# Side-chain chemistry at an antibody interface with DnaJ homolog subfamily B member 9

This site on DnaJ homolog subfamily B member 9 mixes exposed hydrophobic side chains with charges of both signs, spread across helices and loops. A binder must cover the nonpolar surface while offering partners to the acids and bases beside it. Every structure and binding change described here is a computational prediction, not an experimental observation.

Target sequence: MGKDYYNVLGIQKGATEDEIKKAYRKQALRYHPDKNKSPKAEDKFKEIAEAYDVLSDPKKKDVYDRFGEEGTCSVDQTQHVVIKSDE

Starting antibody Fv: VH: QVQLQQSGPGLVKPSQTLSLTCGISGDSVSSDKSAWNWLRQSPSRGLEWLGRTYYEDRWHNDYAVSMKSRITINPDTSRNQFSLQLNSVTPEDTAVYYCARAKYYFLSPIGGGFDVWGRGTLVTVSS VL: QSVLTQPPSASGTPGQRVTISCSGSSSNVESSFVNWYQQVPGKPPKLLIYYDRRRHSGVSDRFSGSKSGTSASLAISGLQSEDEADYYCEAYDYSTRDLVFGGGTKLTVL

Computed backbone of the complex, before any changes:
């Protein structure tokens, strides 16, 4: 539960949405099981997919940036937290 | 919110082509964050994934190995929908057919599951 | 028949905790993620759990998923009558390059 999703993607906190997308695509190419036969490639691909699932969703990312990975296990997006009507 | 609206005939004769359509509201068929899937369910075979279409710089298709020779899934961006064509049907193709969305991540064969489903269309293949 | 093996049925009484197993292989359950679905009769499946353990939006925290090796489990705590449904597991299989499902478990609430 205590993973640093930015570190998993090889980027820093504060990365833009576009930078996060590009980092994921780079890691996905590197660790795709069809091209990387390392025993750990499948595990790494799962790690980068988990990181991207949080960081690519603005609501999940906001919770993660404020509360860390522990906050994302009970993520606010499942509780209908009303941020503002302009959403 | 994303919703899927299925349409197509419920009765198809053996050897003919099954053809279904799934309309999308609340998302775009060309979204680079979504893959558009067809599945089916029958008492004898359970739930089966048939294939998907998605846009990543161009249109891509992935089909279940068992279905590759008979299946085509096409997007229609002008109507914001996608279709299933299954050729040379037999009574074993009788099932409830579903369209479904999955979140799509670049190159990922492992997705976040099917988070939006159509209501299902019972298709009976009978003479 | 089904690539992933589930018990065909499970049961419990209101308030109990029940678990539903999903047994696969190194090419599917172990190497990829397991997703779980609930299906009420007459309706399409509904996503409950994805990525082995993450709850989908709007899913009660009474539902949880876990995985060890080639076996995954869905747990339902505080069982309620509306939990009576069919439950399916699903995973990607790297050897066949297909998405594969379990045969389903019919949960009865006594």
């Amino acid at each position: 539960m205590g993973k640093d999703y930015y570190n998993v993607l090889g980027i820093q906190k504060g990365a833009t949405e576009d930078e996060i997308k590009k980092a994921y695509r780079k890691q996905a190419l590197r660790y795709h099981p069809d091209k990387n036969k390392s025993p750990k490639a499948e595990d790494k691909f799962k790690e980068i997919a988990e990181a991207y699932d949080v960081l690519s969703d603005p609501k999940k990312k906001d919770v993660y940036d404020r509360f860390g990975e522990e906050g994302t296990c009970s993520v606010d997006q499942t509780q209908h937290v009303v941020i503002k009507s302009d959403e | 919110q994303v919703q899927l609206q299925q349409s197509g005939p419920g009765l198809v004769k053996p050897s003919q082509t099954l053809s279904l359509t799934c309309g999308i509201s609340g998302d775009s068929v060309s979204s680079d964050k979504s893959a558009w899937n067809w599945l089916r369910q029958s008492p004898s075979r359970g739930l089966e994934w048939l294939g998907r279409t998605y846009y990543e710089d161009r249109w891509h298709n992935d089909y279940a190995v068992s279905m590759k020779s008979r299946i085509t899934i096409n997007p229609d961006t002008s109507r914001n929908q996608f279709s299933l064509q299954l050729n040379s049907v037999t009574p074993e193709d009788t099932a409830v057919y579903y369209c479904a969305r999955a979140k799509y991540y670049f190159l990922s064969p492992i997705g976040g599951g099917f988070d939006v489903w159509g209501r299902g269309t019972l298709v009976t293949v009978s003479s | 028949q089904s690539v992933l093996t589930q018990p065909p049925s499970a049961s419990g009484t209101p308030g109990q905790r029940v678990t539903i197993s999903c047994s696969g292989s190194s090419s599917n359950v172990e190497s990829s993620f397991v997703n779980w679905y609930q299906q009420v009769p007459g309706k399409p499946p509904k996503l409950l759990i994805y990525y082995d353990r993450r709850r989908h939006s709007g899913v009660s925290d009474r539902f949880s998923g876990s995985k060890s090796g080639t076996s995954a489990s869905l747990a339902i705590s505080g069982l309620q009558s509306e939990d009576e449904a069919d439950y399916y597991c699903e995973a990607y299989d790297y050897s066949t390059r297909d998405l594969v499902f379990g045969g389903g478990t019919k949960l009865t609430v006594l």

Binder residues are labelled HC (heavy chain) or LC (light chain), and unlabelled residues belong to the target. Numbering is sequential along each chain and follows no antibody scheme. Each round modifies the baseline, meaning the best design so far.

## 1. HC Tyr105 and LC Ser31

The binder bearing HC Tyr105 to Lys and LC Ser31 to Tyr is predicted to underperform the baseline by a wide margin. In the baseline, HC Tyr105 of CDR-H3 lies against Tyr24, Tyr52 and Asp53 and hydrogen-bonds to Asp53, while LC Ser31 grazes Glu42 and Lys46. The variant cannot be placed reliably. Losing the aromatic ring is a plausible cause, although the bulkier LC side chain may also interfere.

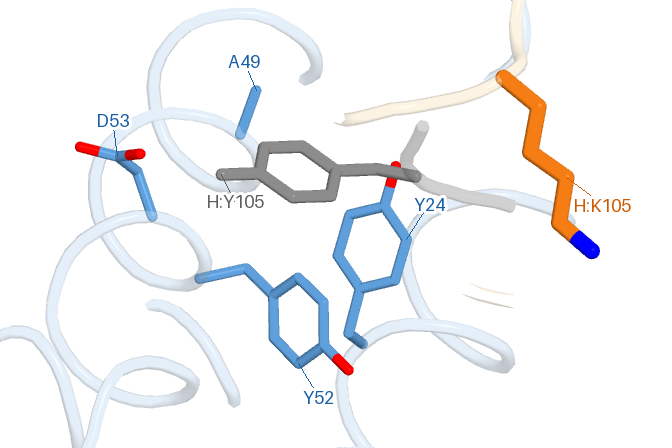
HC Tyr105 to Lys, overlaid on the baseline pose near Tyr24, Tyr52 and Asp53, with the old side chain gray, the new one orange and target residues blue. Each close-up shows one of several predicted models, with close polar atoms joined by dashes; the description keeps to bonds found in a majority of the models.

## 2. LC Tyr50 and LC Tyr51

Changing LC Tyr50 to Phe and LC Tyr51 to Phe makes predicted binding much weaker. Framework residue LC Tyr50 hydrogen-bonds to Asp53 and Lys60, which phenylalanine cannot do. LC Phe51 keeps its predecessor's contacts with Glu50 and Asp53, while LC Arg54 loses its hold on Glu50. The hydroxyl of LC Tyr50 seems the likelier source of the penalty.

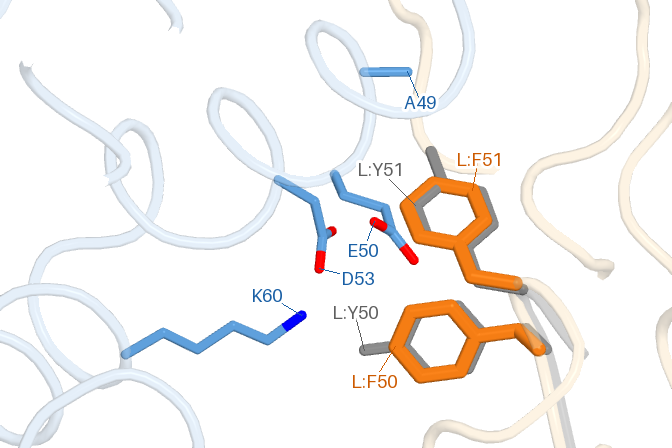
LC Tyr50 to Phe and LC Tyr51 to Phe beside Glu50, Asp53 and Lys60.

## 3. HC Phe106

If we introduce HC Phe106 to Tyr, we expect roughly steady binding. This CDR-H3 residue keeps its backbone hydrogen bond to Tyr24 and its packing against Tyr24 and Arg25, but gives up Ala28 and Leu29. The added hydroxyl brings no evident benefit, and the baseline stands.

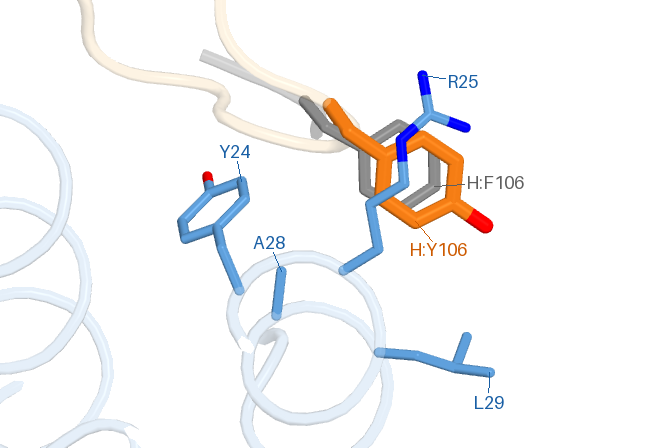
HC Phe106 to Tyr beside Tyr24, Arg25, Ala28 and Leu29.

## 4. LC Phe33 and LC Ser57

The binder bearing LC Phe33 to Arg and LC Ser57 to Glu is predicted to fall far below the baseline. LC Phe33 in CDR-L1 rests against Lys46 and Glu50, whereas LC Ser57 only brushes Gln77 and Thr78. Arginine might be repelled by Lys46, but the variant yields no trustworthy pose with which to check this.

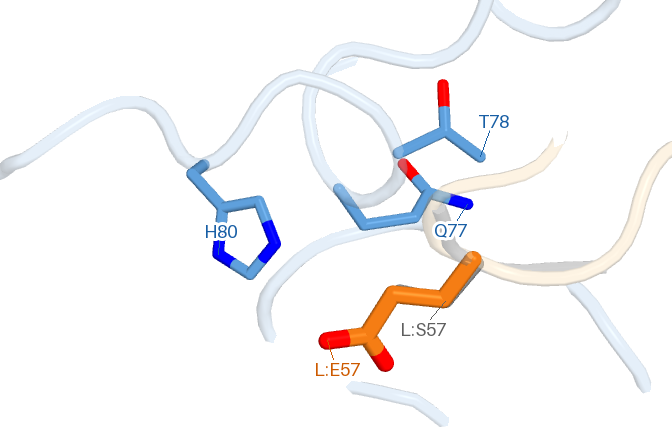
LC Ser57 to Glu, overlaid on the baseline pose near Gln77, Thr78 and His80.

## 5. HC Asp57 and HC Phe106

Changing HC Asp57 to Asn and HC Phe106 to Leu leaves predicted binding about the same. HC residue 57 is marginal to Arg25 in either form. HC Leu106 settles against Lys21 and Tyr24 and retains the backbone hydrogen bond, suggesting that a ring is optional here. Neither change is kept.

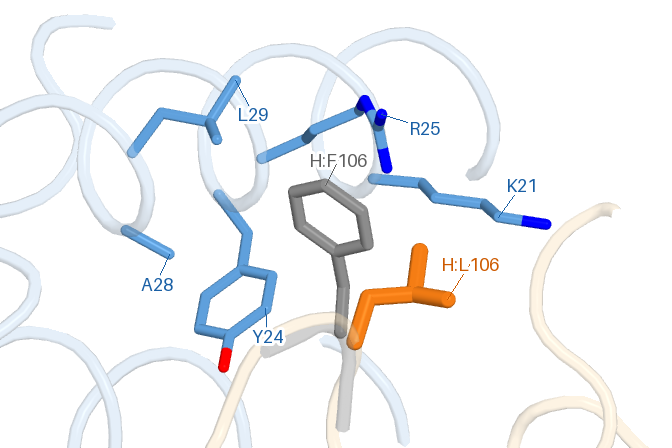
HC Phe106 to Leu near Lys21, Tyr24, Arg25, Ala28 and Leu29.

## 6. LC Arg97

If we introduce LC Arg97 to Gly, we expect looser binding. The CDR-L3 arginine forms a salt bridge with Asp34 in a target loop, and glycine has no side chain to replace it. The bridge from LC Arg53 to Glu50 also disappears. This lone change shows that the model favors arginine, probably for its charge pairing.

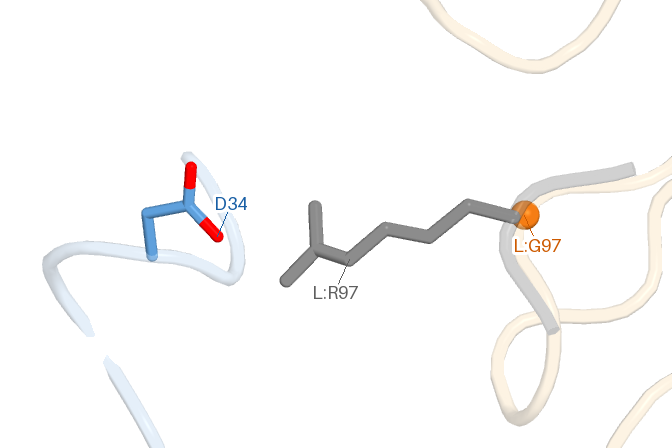
LC Arg97 to Gly opposite Asp34.

## 7. LC Glu30 and LC Tyr51

The binder bearing LC Glu30 to Tyr and LC Tyr51 to Asn is predicted to underperform the baseline. LC residue 30 loses its backbone hydrogen bond to Lys46, and the small asparagine scarcely reaches Asp53, where the ring covered both Glu50 and Asp53. Neighbouring hydrogen bonds, from LC Tyr50 to Asp53 and LC Arg54 to Glu50, also lapse. A new salt bridge between LC Asp52 and Lys46 apparently cannot compensate.

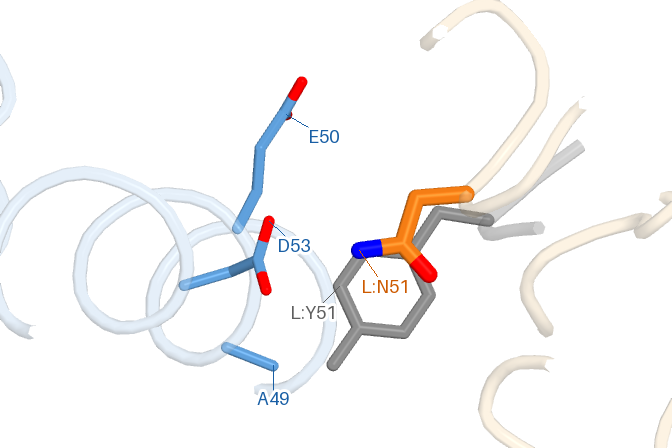
LC Tyr51 to Asn beside Ala49, Glu50 and Asp53.

## 8. HC Phe106 and HC Leu107

Changing HC Phe106 to Tyr and HC Leu107 to Ile makes little difference to predicted binding. The pose shifts, and HC Tyr106 loses the backbone hydrogen bond to Tyr24. HC Ile107 preserves leucine's packing against Ala28, Leu29 and His32 and adds a backbone hydrogen bond to His32. Either branched hydrophobe seems to suit this patch, and the baseline is unchanged.

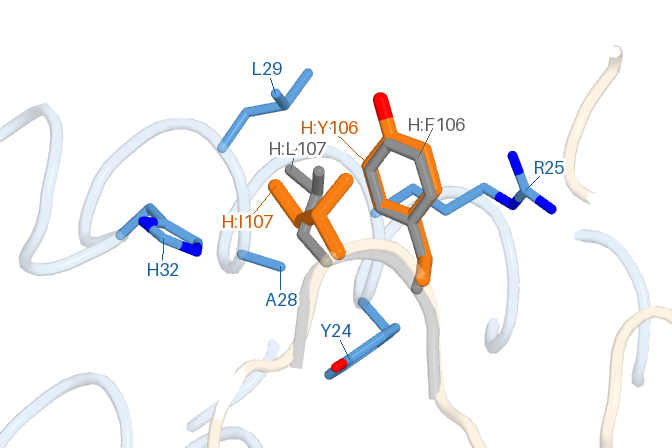
HC Phe106 to Tyr and HC Leu107 to Ile along Tyr24, Arg25, Ala28, Leu29 and His32.

## 9. LC Tyr51 and LC Arg55

If we introduce LC Tyr51 to Phe and LC Arg55 to Tyr, we expect tighter binding. LC Phe51 extends the ring's contacts from Glu50 and Asp53 to Ala49. LC Tyr55 rests against Gln79, whereas the arginine only skimmed Cys73 and Ser74. Broader packing may outweigh the lost bridge from LC Arg53 to Glu50, although neither change is tested alone. Both enter the baseline.

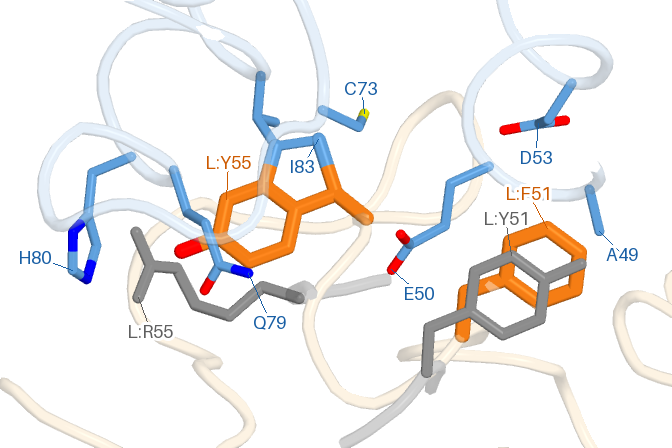
LC Tyr51 to Phe and LC Arg55 to Tyr, with Ala49, Glu50, Asp53, Cys73 and Gln79.

## 10. LC Phe33

The binder bearing LC Phe33 to Leu is predicted to outperform the baseline. Leucine contacts Lys46 and Glu50 just as phenylalanine does, and HC Ile110 now reaches Lys46 too. The smaller hydrophobe may let both chains close around the aliphatic stem of that lysine. The change is carried forward, even though LC Asp52 now sits near the like charge of Glu50.

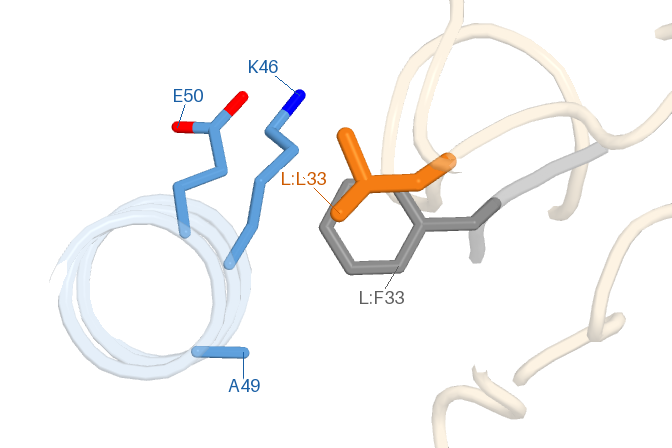
LC Phe33 to Leu beside Lys46, Ala49 and Glu50.

## 11. LC Arg54 and LC Ser57

Changing LC Arg54 to Lys and LC Ser57 to Trp makes predicted binding far weaker. The CDR-L2 arginine hydrogen-bonds to Tyr5 and the Glu50 backbone, lies against Glu50 and forms a salt bridge with Asp53. Lysine retains only the Tyr5 bond, and tryptophan finds no lasting partner where serine brushed Asp76 and Gln77. The pose moves, and packing at Ala28, Lys46 and Glu50 thins.

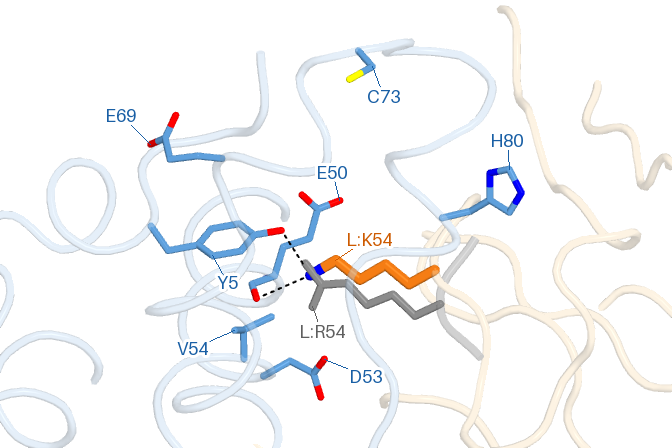
LC Arg54 to Lys near Tyr5, Glu50 and Asp53.

## 12. HC Glu56 and LC Tyr55

If we introduce HC Glu56 to Leu and LC Tyr55 to Ile, we expect looser binding. Leucine cannot sustain the CDR-H2 salt bridge to Arg25. LC Tyr55, which lies against Cys73 and Ser74 in this baseline, gives way to an isoleucine that reaches only Ser74. CDR-H3 contacts with Ala28 and Lys46 also fade, so the cost cannot be assigned to one site.

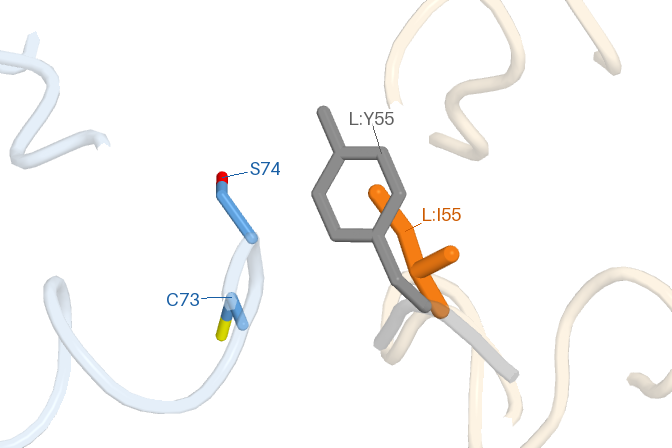
LC Tyr55 to Ile beside Cys73 and Ser74.

## 13. HC Ser31 and HC Leu107

The binder bearing HC Ser31 to Ala and HC Leu107 to Gly is predicted to trail the baseline. HC residue 31 makes no persistent contact in either form. Glycine gives up the packing against Ala28 and Leu29 and hardly meets His32. The pose shifts, and HC Phe106 loses its hydrogen bond to Tyr24. Since isoleucine is tolerated here, missing hydrophobic bulk is the likely explanation.

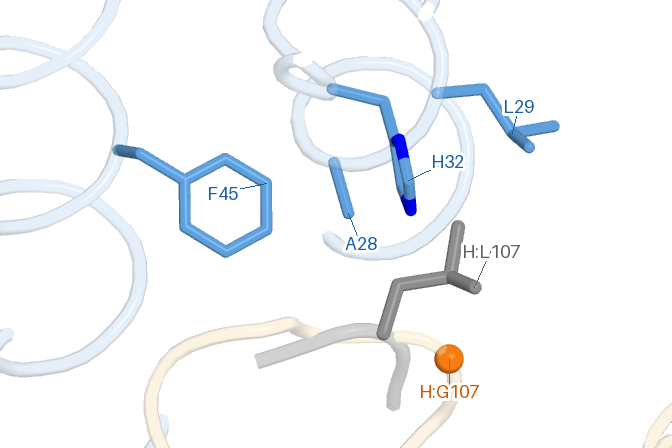
HC Leu107 to Gly near Ala28, Leu29, His32 and Phe45.

## 14. HC Ser108 and HC Ile110

Changing HC Ser108 to Val and HC Ile110 to Tyr leaves predicted binding essentially level. Valine meets Phe45 as serine does, and HC residue 110 switches from Lys46 to Phe45. As the pose adjusts, HC Pro109 leaves Phe45, HC Tyr105 leaves Tyr24 and LC Leu33 leaves Glu50. The extra bulk seems merely to redistribute packing, and it is not retained.

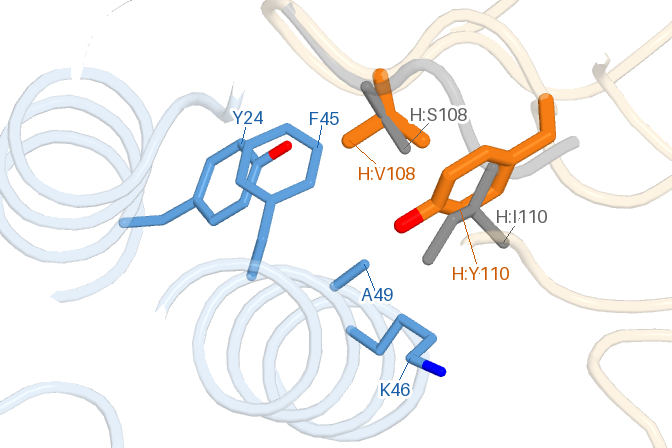
HC Ser108 to Val and HC Ile110 to Tyr around Tyr24, Phe45, Lys46 and Ala49.

## 15. LC Phe51 and LC Arg54

If we introduce LC Phe51 to Asn and LC Arg54 to Pro, we expect much looser binding. Together they remove the ring covering Ala49, Glu50 and Asp53 and the polar network reaching Tyr5, Glu50 and Asp53. Proline may also distort CDR-L2. No dependable pose emerges, so these reasons are inferred from the baseline alone.

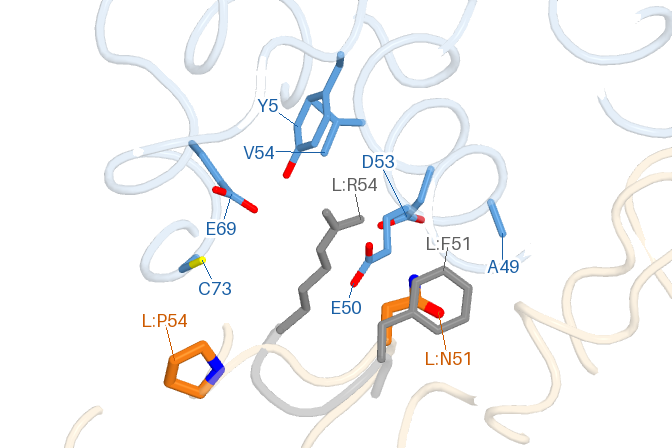
LC Phe51 to Asn and LC Arg54 to Pro, overlaid on the baseline pose near Tyr5, Ala49, Glu50 and Asp53.

## 16. HC Gly112 and LC His56

The binder bearing HC Gly112 to His and LC His56 to Pro is predicted to outperform the baseline. Neither position contacts the target consistently, before or after. The pose shifts, HC Ile110 gains Phe45, and HC Glu56 loses its bridge to Arg25. The contacts do not explain the gain, although altered loop conformations might. Both changes are kept.

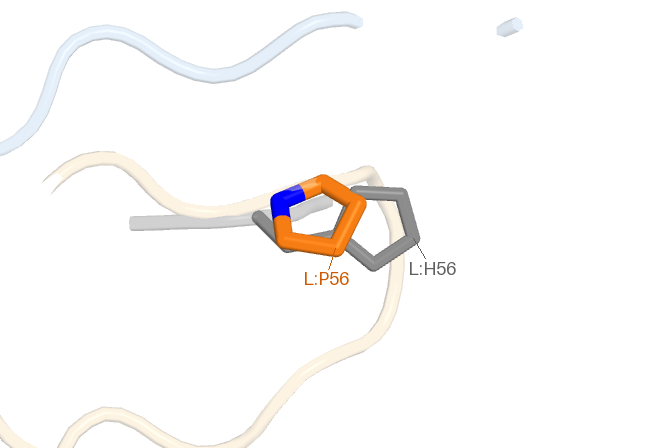
LC His56 to Pro, with no target residue close enough to be drawn.

## 17. LC Arg54

Changing LC Arg54 to Lys makes predicted binding weaker. Lysine keeps the salt bridge to Asp53 but loses Tyr5 and Glu50, and a new hydrogen bond from LC Ser57 to the Ser85 backbone does not make up the difference. Positive charge alone appears insufficient. Arginine's broad guanidinium group can serve several partners at once, which likely bears on round 11 too.

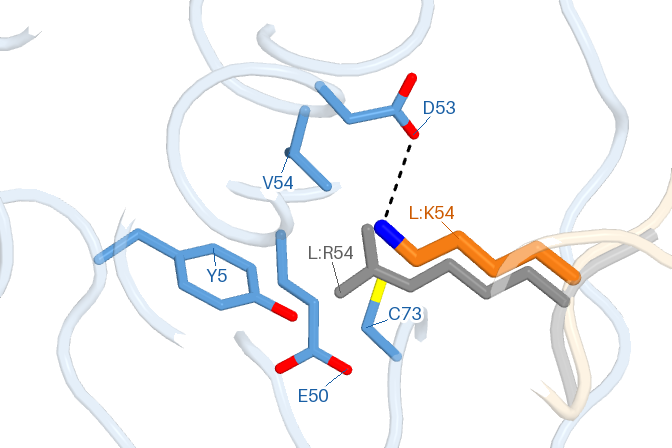
LC Arg54 to Lys among Tyr5, Glu50 and Asp53.

## What the predictions favor at this site

The best design comes from round 16 and is predicted to bind far better than the start, with a confidently modelled interface. It carries HC Gly112 to His, LC Phe33 to Leu, LC Tyr51 to Phe, LC Arg55 to Tyr and LC His56 to Pro.

Final Fv: VH: QVQLQQSGPGLVKPSQTLSLTCGISGDSVSSDKSAWNWLRQSPSRGLEWLGRTYYEDRWHNDYAVSMKSRITINPDTSRNQFSLQLNSVTPEDTAVYYCARAKYYFLSPIGHGFDVWGRGTLVTVSS VL: QSVLTQPPSASGTPGQRVTISCSGSSSNVESSLVNWYQQVPGKPPKLLIYFDRRYPSGVSDRFSGSKSGTSASLAISGLQSEDEADYYCEAYDYSTRDLVFGGGTKLTVL

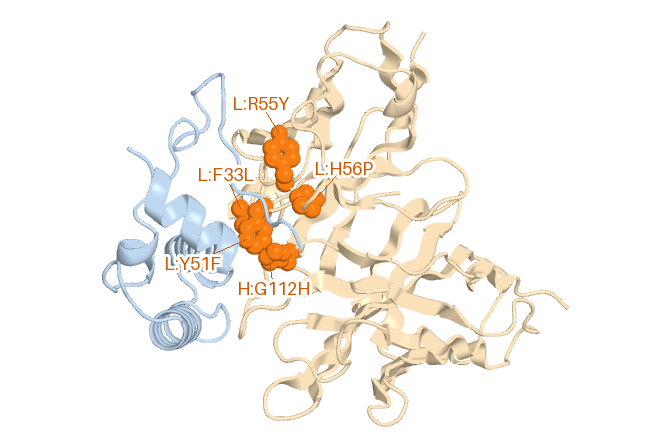
The final complex, with the target pale blue, the binder pale orange and side chains that differ from the start shown as orange spheres.

The predictions favor a largely hydrophobic CDR-H3 across Tyr24, Ala28, Leu29, His32 and Phase-matched neighbours such as Phe45. HC Tyr105 supplies both a ring and a hydrogen bond to Asp53. HC residue 106 accepts Phe, Tyr or Leu, while HC residue 107 suits Leu or Ile.

Around Glu50 and Asp53, they favor arginine at LC 54, the tyrosine hydroxyl at LC 50 and an aromatic ring at LC 51. Leucine is preferred to phenylalanine at LC 33, beside Lys46, and arginine to glycine at LC 97, opposite Asp34. Salt bridges are not equally valuable, since those from LC Arg53 and HC Glu56 each disappear in an improved design.

The changes to avoid are those that shrink the side chains at HC 107, LC 51 or LC 97, remove the hydroxyl of LC Tyr50, or treat lysine as equivalent to LC Arg54. New charges at HC 105 and LC 33 are also suspect. Apart from those at LC 54 and LC 97, these cautions rest on paired changes and are correspondingly less certain.